A methionine on a strand of the target, a predicted thioesterase from Alphaproteobacteria, meets our binder in two ways: its backbone pairs with a binder strand while its side chain lies against a binder helix. Nothing here is measured, as structures and outcomes alike are computed.

Target: MTPPQDSTSDHEGFTHARTLTVEWGHCDPAGIVFNPRFFDFFDWSTALLCEAATGLPKAGMLARYDLLGIPLVETGARFLKPSRYGDAVEIVSTVVDVGRSSFAVRHRLLKDGELAVEGRERRVWAGRHPDDPARMKAAPIPEELVRRFRGE

Starting 83-residue minibinder: MDEFYDFLIENMDDFINIILILAIEKAAASGSSSSSVSDDGGATVYYVRNPLFKPDDDDDDDDYDNLEVSVEELMKAMFELLQ

A model of the two together, with the target as the first chain:
Amino acid sequence: MTPPQDSTSDHEGFTHARTLTVEWGHCDPAGIVFNPRFFDFFDWSTALLCEAATGLPKAGMLARYDLLGIPLVETGARFLKPSRYGDAVEIVSTVVDVGRSSFAVRHRLLKDGELAVEGRERRVWAGRHPDDPARMKAAPIPEELVRRFRGE
Amino acid sequence: MDEFYDFLIENMDDFINIILILAIEKAAASGSSSSSVSDDGGATVYYVRNPLFKPDDDDDDDDYDNLEVSVEELMKAMFELLQ
Repeated sequence: MTPPQDSTSDHEGFTHARTLTVEWGHCDPAGIVFNPRFFDFFDWSTALLCEAATGLPKAGMLARYDLLGIPLVETGARFLKPSRYGDAVEIVSTVVDVGRSSFAVRHRLLKDGELAVEGRERRVWAGRHPDDPARMKAAPIPEELVRRFRGE
Repeated sequence: MDEFYDFLIENMDDFINIILILAIEKAAASGSSSSSVSDDGGATVYYVRNPLFKPDDDDDDDDYDNLEVSVEELMKAMFELLQ
């Protein structure tokens, strides 16, 4: 049972799920996935979540909202069980917090229905700096997308 | 030269994410204090802040609303991580 404070701070928002099969290139010589590789899986899942939420592939989303990107500013994960070459896994990605110019995504990687890795990312909604074209700057998330991310 | 600079600007998001992934890999190898790898009841836990974005301790609640990064800062960080 988790501490009560955790349940009141997270909001279960927009959710996207996908599957992937562990490939040899993800693994060490024993066929076990290197833990840092899961952050690549999660980055990809966040891009797919955003595509599902906006109806646009990443390039289209950036153009539509006048962005340079949604840079990943903070990440973490808890590794509970190893994943091996040939494993089929499901990654369930949920927006769990929406700030003015940032949002957090929780990733749950499931193997045989059991949680193997739980990850969390903080992304910033970022466009071009108004005074310096060589600079990226945080920008407010449009209200329509805030409601979408929150599952409203 | 201008084309390379434009390429970096147009793809800054991807390069920023690469910097974080490289920082994760370095933290996994060294146990660095700029990120953490710990044991939580038998589970390995990673936590990494992107080195391009360093909020102050007392002010990091919503500091991400004011984050900025330049192409020059990106290039410096990439160069340092690839050495």

That methionine is Met136. Each trial makes replacements in the best design so far. Replaced residues always belong to the binder, and their contact partners to the target.

The first trial makes I24V and L67P. Helical Ile24 touches target Pro36, Phe39 and Thr75, while loop residue Leu67 pairs backbones with Ala138. Does binding get worse or better?

Prediction: Worse, most likely. Pro67 keeps the pairing and adds Val124, but the shorter Val24 loses Thr75. Either looser packing or a stiffer loop could be responsible.

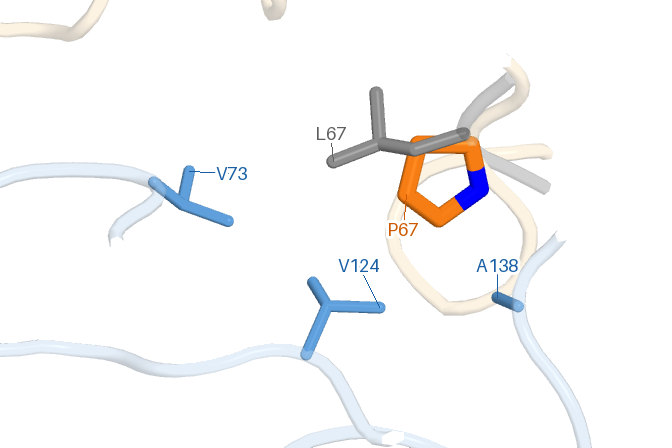
L67P near target Val73, Val124 and Ala138, with the old side chain gray, the new one orange and target residues blue. Dashes in these pictures mark polar contacts in a single prediction; the text counts only contacts that most of the models share.

In the first helix, Ile9 rests on target Arg128 and Ala134, and Asp13 forms a salt bridge with Lys58. Is I9Y with D13E an upgrade?

Prediction: Yes, an upgrade, and both carry forward. Tyr9 spreads onto Leu68, Pro133 and Arg135, hydrogen bonding to the Arg135 backbone. Glu13 keeps Lys58 and reaches Arg123 and Pro71. The added reach probably outweighs its closeness to negatively charged Asp43.

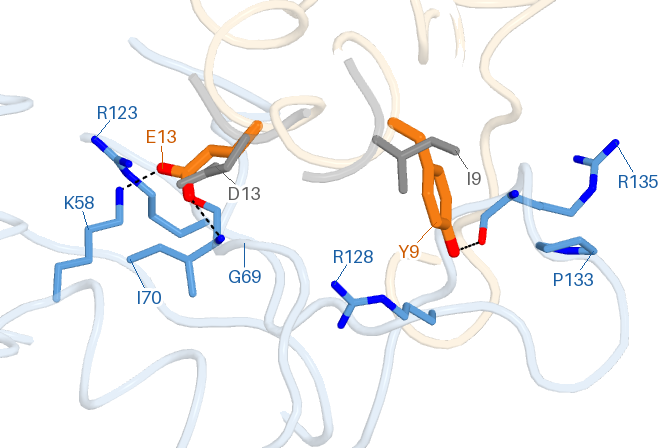
D13E and I9Y among target Lys58, Arg123, Arg128 and Arg135.

Glu13 now bridges target Lys58 and Arg123, and Leu20, further along the helix, covers Leu72 and Thr75. Is E13R with L20S favourable or unfavourable for binding?

Prediction: Neither; it looks neutral, and the pair is dropped. Arg13 finds a different salt bridge, to Asp66, and Ser20 hydrogen bonds to the Leu72 backbone. These gains may offset the lost contacts.

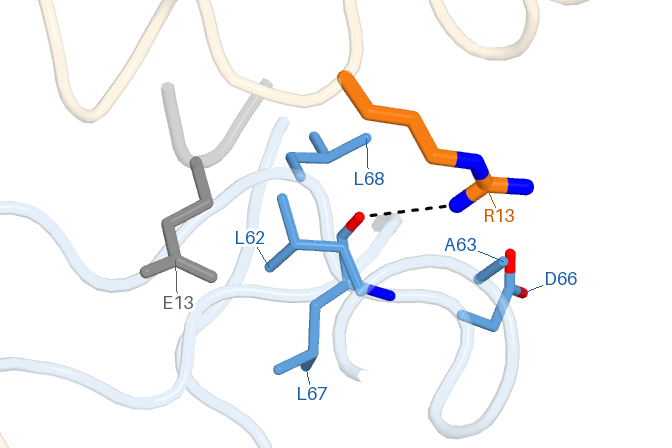
E13R near target Leu62, Ala63 and Asp66, with the old binder laid onto the new pose.

Loop residue Asp65 hydrogen bonds to the target's Ser101 backbone, and strand residue Glu68 forms salt bridges with Arg135 and Lys137. What do D65N and E68W do to affinity?

Prediction: They lower it. Asn65 loses the hydrogen bond, and Trp68 touches both basic residues without complementing their charge, so the acids may be worth keeping.

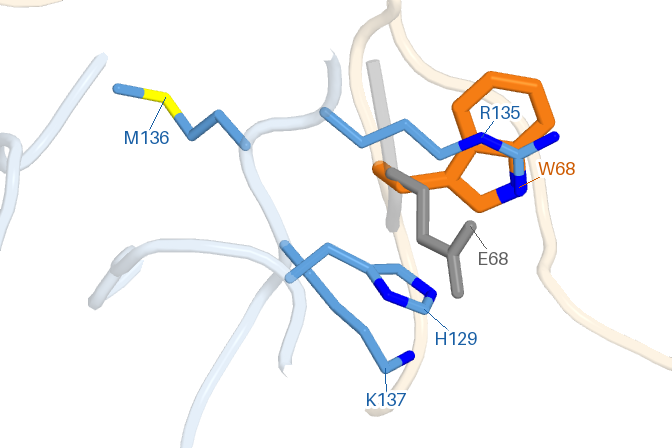
E68W beside target His129, Arg135 and Lys137.

Tyr9 bonds to the target's Arg135 backbone, while Glu13 spans Lys58 and Arg123. Does binding rise after Y9F and E13D?

Prediction: No, it falls. Phe9 preserves the packing but has no hydroxyl for the hydrogen bond, and Asp13 falls short of Arg123. This trial cannot separate those losses.

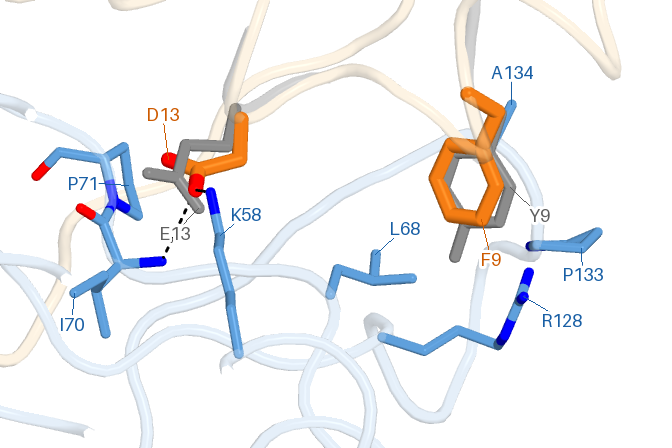
Y9F and E13D with target Lys58, Ile70, Arg128 and Pro133.

Next come E13F, at the position bridging target Lys58 and Arg123, and V69Y, where the binder strand pairs with Met136. Would you expect them to help the binder engage?

Prediction: No, they should hinder it severely. Tyr69 keeps valine's contacts, while Phe13 settles against Leu68, Pro71 and Met136. Greasy contact seems a poor substitute for the salt bridges.

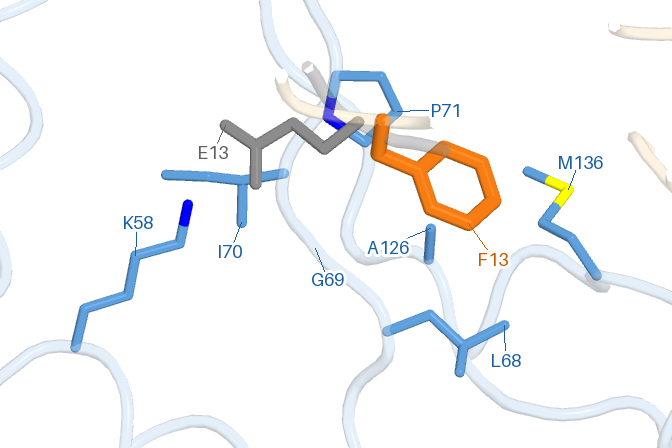
E13F among target Lys58, Leu68, Pro71 and Met136.

E13Y replaces the same bridging glutamate, and L67I alters the loop leucine lying on target Val124. Does binding get worse or better?

Prediction: Much worse, most likely. Ile67 shifts to Val73 and retains its backbone bond. Tyr13 touches Lys58 but cannot form a salt bridge, which again suggests that charge matters here.

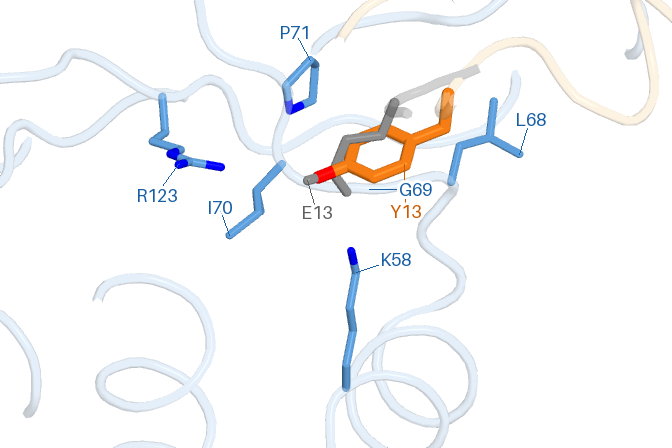
E13Y near target Lys58, Pro71 and Arg123.

Leu20 sits on target Leu72 and Thr75, while strand residue Val45 only grazes Ala77 and Arg78. Is L20F with V45T an upgrade?

Prediction: No, a downgrade. Thr45 stays peripheral. Phe20 adds Val73 and Glu74, but binder Ile16 loses Met136, so the ring may be nudging the helix out of place.

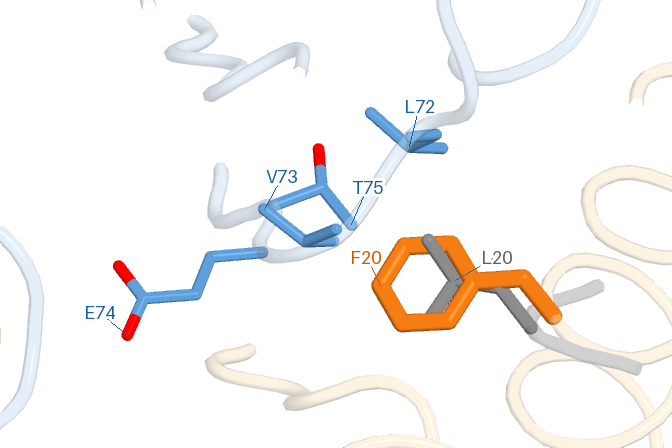
L20F over target Leu72, Val73, Glu74 and Thr75.

From the first helix, binder Met12 leans on target Met136. Is M12V favourable or unfavourable for binding?

Prediction: Strongly unfavourable. Val12 touches Leu68 instead of Met136, and this time there is no companion replacement to blame. A short, branched side chain probably lacks methionine's flexible reach, and it also suits a helix less well.

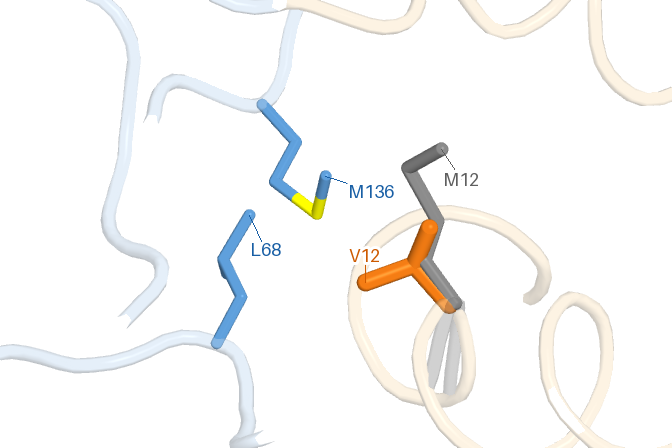
M12V with target Leu68 and Met136.

Helical Ile21 only brushes target Arg37 and Asp40, and Leu67 contacts Val124 and Ala138. What do I21F and L67A do to affinity?

Prediction: They raise it, and both carry forward. Phe21 lies against Phe39, Asp43 and Leu72, while Ala67 gives up Val124 but stays bonded to the Ala138 backbone. The ring plausibly fills unused space, though neither replacement is tested alone.

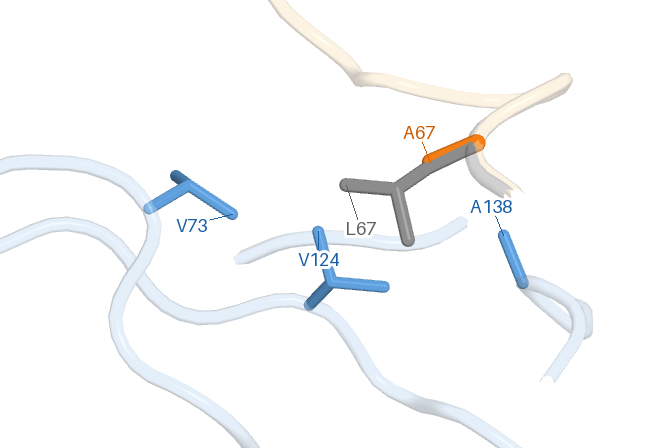
L67A near target Val73, Val124 and Ala138.

On the binder's second strand, Val48 pairs backbones with target Thr75, and Arg49 forms a salt bridge with Glu74. Does binding rise after V48K and R49M?

Prediction: No, it stays flat, and neither is kept. Lys48 maintains the pairing, while Met49 hardly reaches the target. That salt bridge appears dispensable.

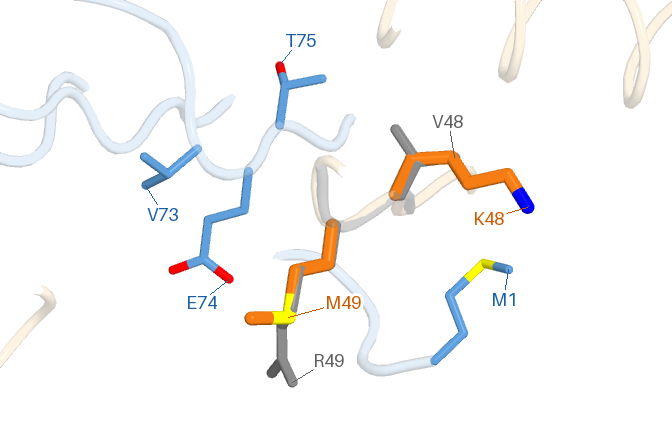
R49M and V48K beside target Val73, Glu74 and Thr75.

Now V48F alone replaces the valine paired with target Thr75. Would you expect it to help the binder engage?

Prediction: Yes, it should help, and it joins the best design so far. Phe48 makes the same backbone bond, so its own contacts do not explain the gain. Elsewhere, binder Ala28 picks up target Phe34, perhaps reflecting a subtle repositioning.

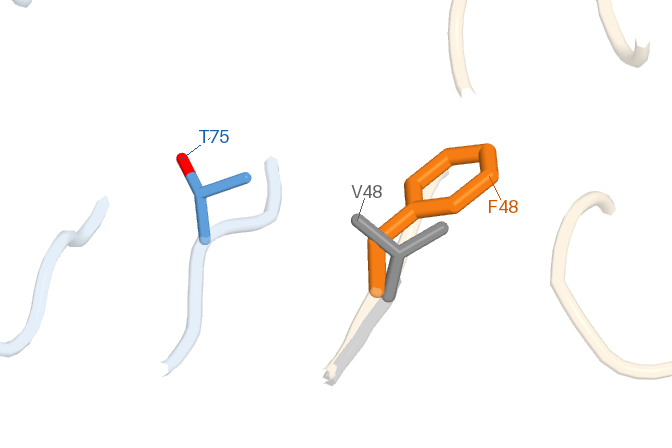
V48F beside target Thr75.

Ala29, in the first helix, has no lasting contact with the target. Does binding get worse or better with A29K?

Prediction: Most likely neither, so alanine stays. Lys29 reaches Phe34, but this extra touch apparently adds little.

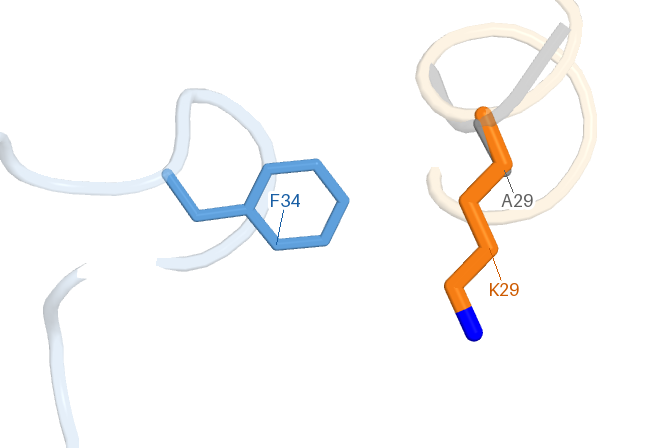
A29K beside target Phe34.

Ile24 nestles against target Pro36 and Phe39, and Phe48 pairs with Thr75. Is I24W with F48L an upgrade?

Prediction: No, a downgrade. Trp24 adds Asn35 and Phe79, and Leu48 keeps the pairing, but binder Phe21 loses target Asp43. Tryptophan may crowd the helix, or the cost may come from surrendering Phe48.

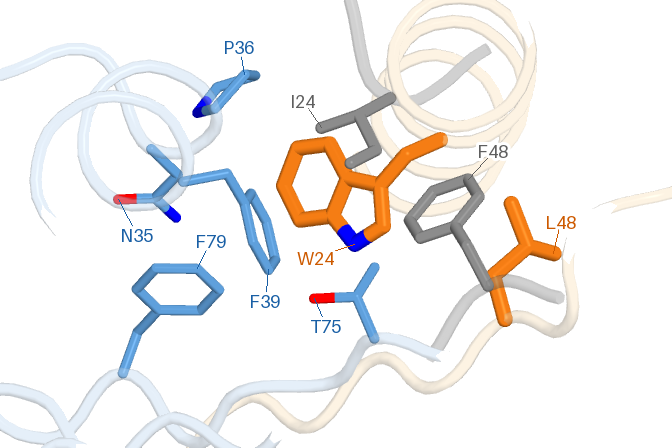
I24W and F48L with target Pro36, Phe39, Thr75 and Phe79.

Helical Ile16 touches target Pro71 and Met136, while loop residue Asp62 sits near the like-charged Glu74. Is I16W with D62N favourable or unfavourable for binding?

Prediction: Strongly unfavourable. Trp16 hydrogen bonds to the Leu72 backbone but abandons isoleucine's packing, and Asn62 just skims Ser102. Losing that hydrophobic fit probably outweighs any relief from repulsion.

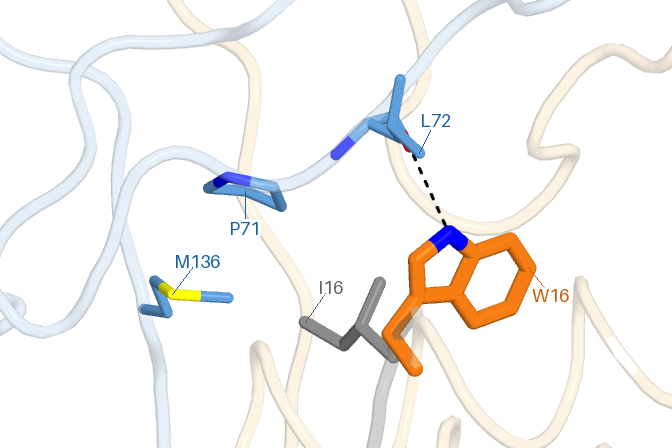
I16W near target Pro71, Leu72 and Met136.

Tyr9 bonds to the target's Arg135 backbone, and strand residue Ala43 lightly touches Arg78, Phe79 and Leu80. What do Y9F and A43V do to affinity?

Prediction: They leave it about unchanged, and neither is kept. Phe9 loses the hydrogen bond but retains its packing, while Val43 settles onto Arg78 and Leu80. Unless valine compensates, the hydroxyl matters little, hinting that E13D caused the earlier decline alongside Y9F.

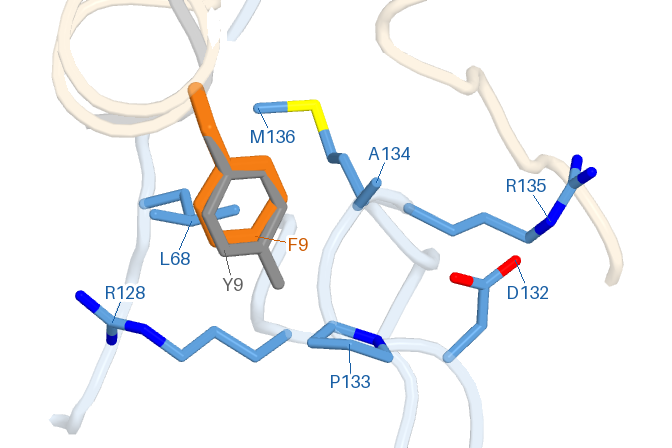
Y9F among target Leu68, Arg128, Pro133 and Arg135.

The best design overall carries I9Y, D13E, I21F, V48F and L67A. It is predicted to bind far better than the start, with a confidently modelled interface.

Final design: MDEFYDFLYENMEDFINIILFLAIEKAAASGSSSSSVSDDGGATVYYFRNPLFKPDDDDDDDDYDNAEVSVEELMKAMFELLQ

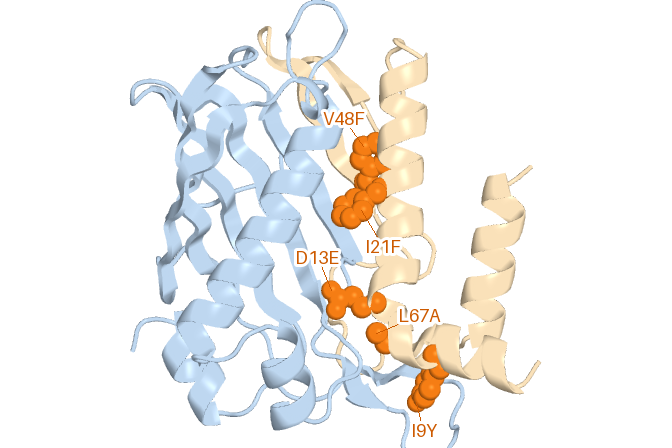
The final complex, with the target pale blue, the binder pale orange and side chains that differ from the start as orange spheres.

So what does this target want? The predictions favour binder strands that pair with its backbone around Thr75 and Met136, alongside a closely fitted helix. On that helix, they favour an aromatic ring at position 9, Met12 and Ile16 against target Met136, and a glutamate at 13 long enough to reach both Lys58 and Arg123. Phenylalanine is favoured at binder position 48, and at 21 when accompanied by Ala67. The binder's Asp65 and Glu68 look worth preserving.

The clearest thing to avoid is trading Met12 for valine. Paired replacements also argue against aromatics at 13 and bulky rings at 16, 20 or 24, where new contacts come at the expense of existing ones.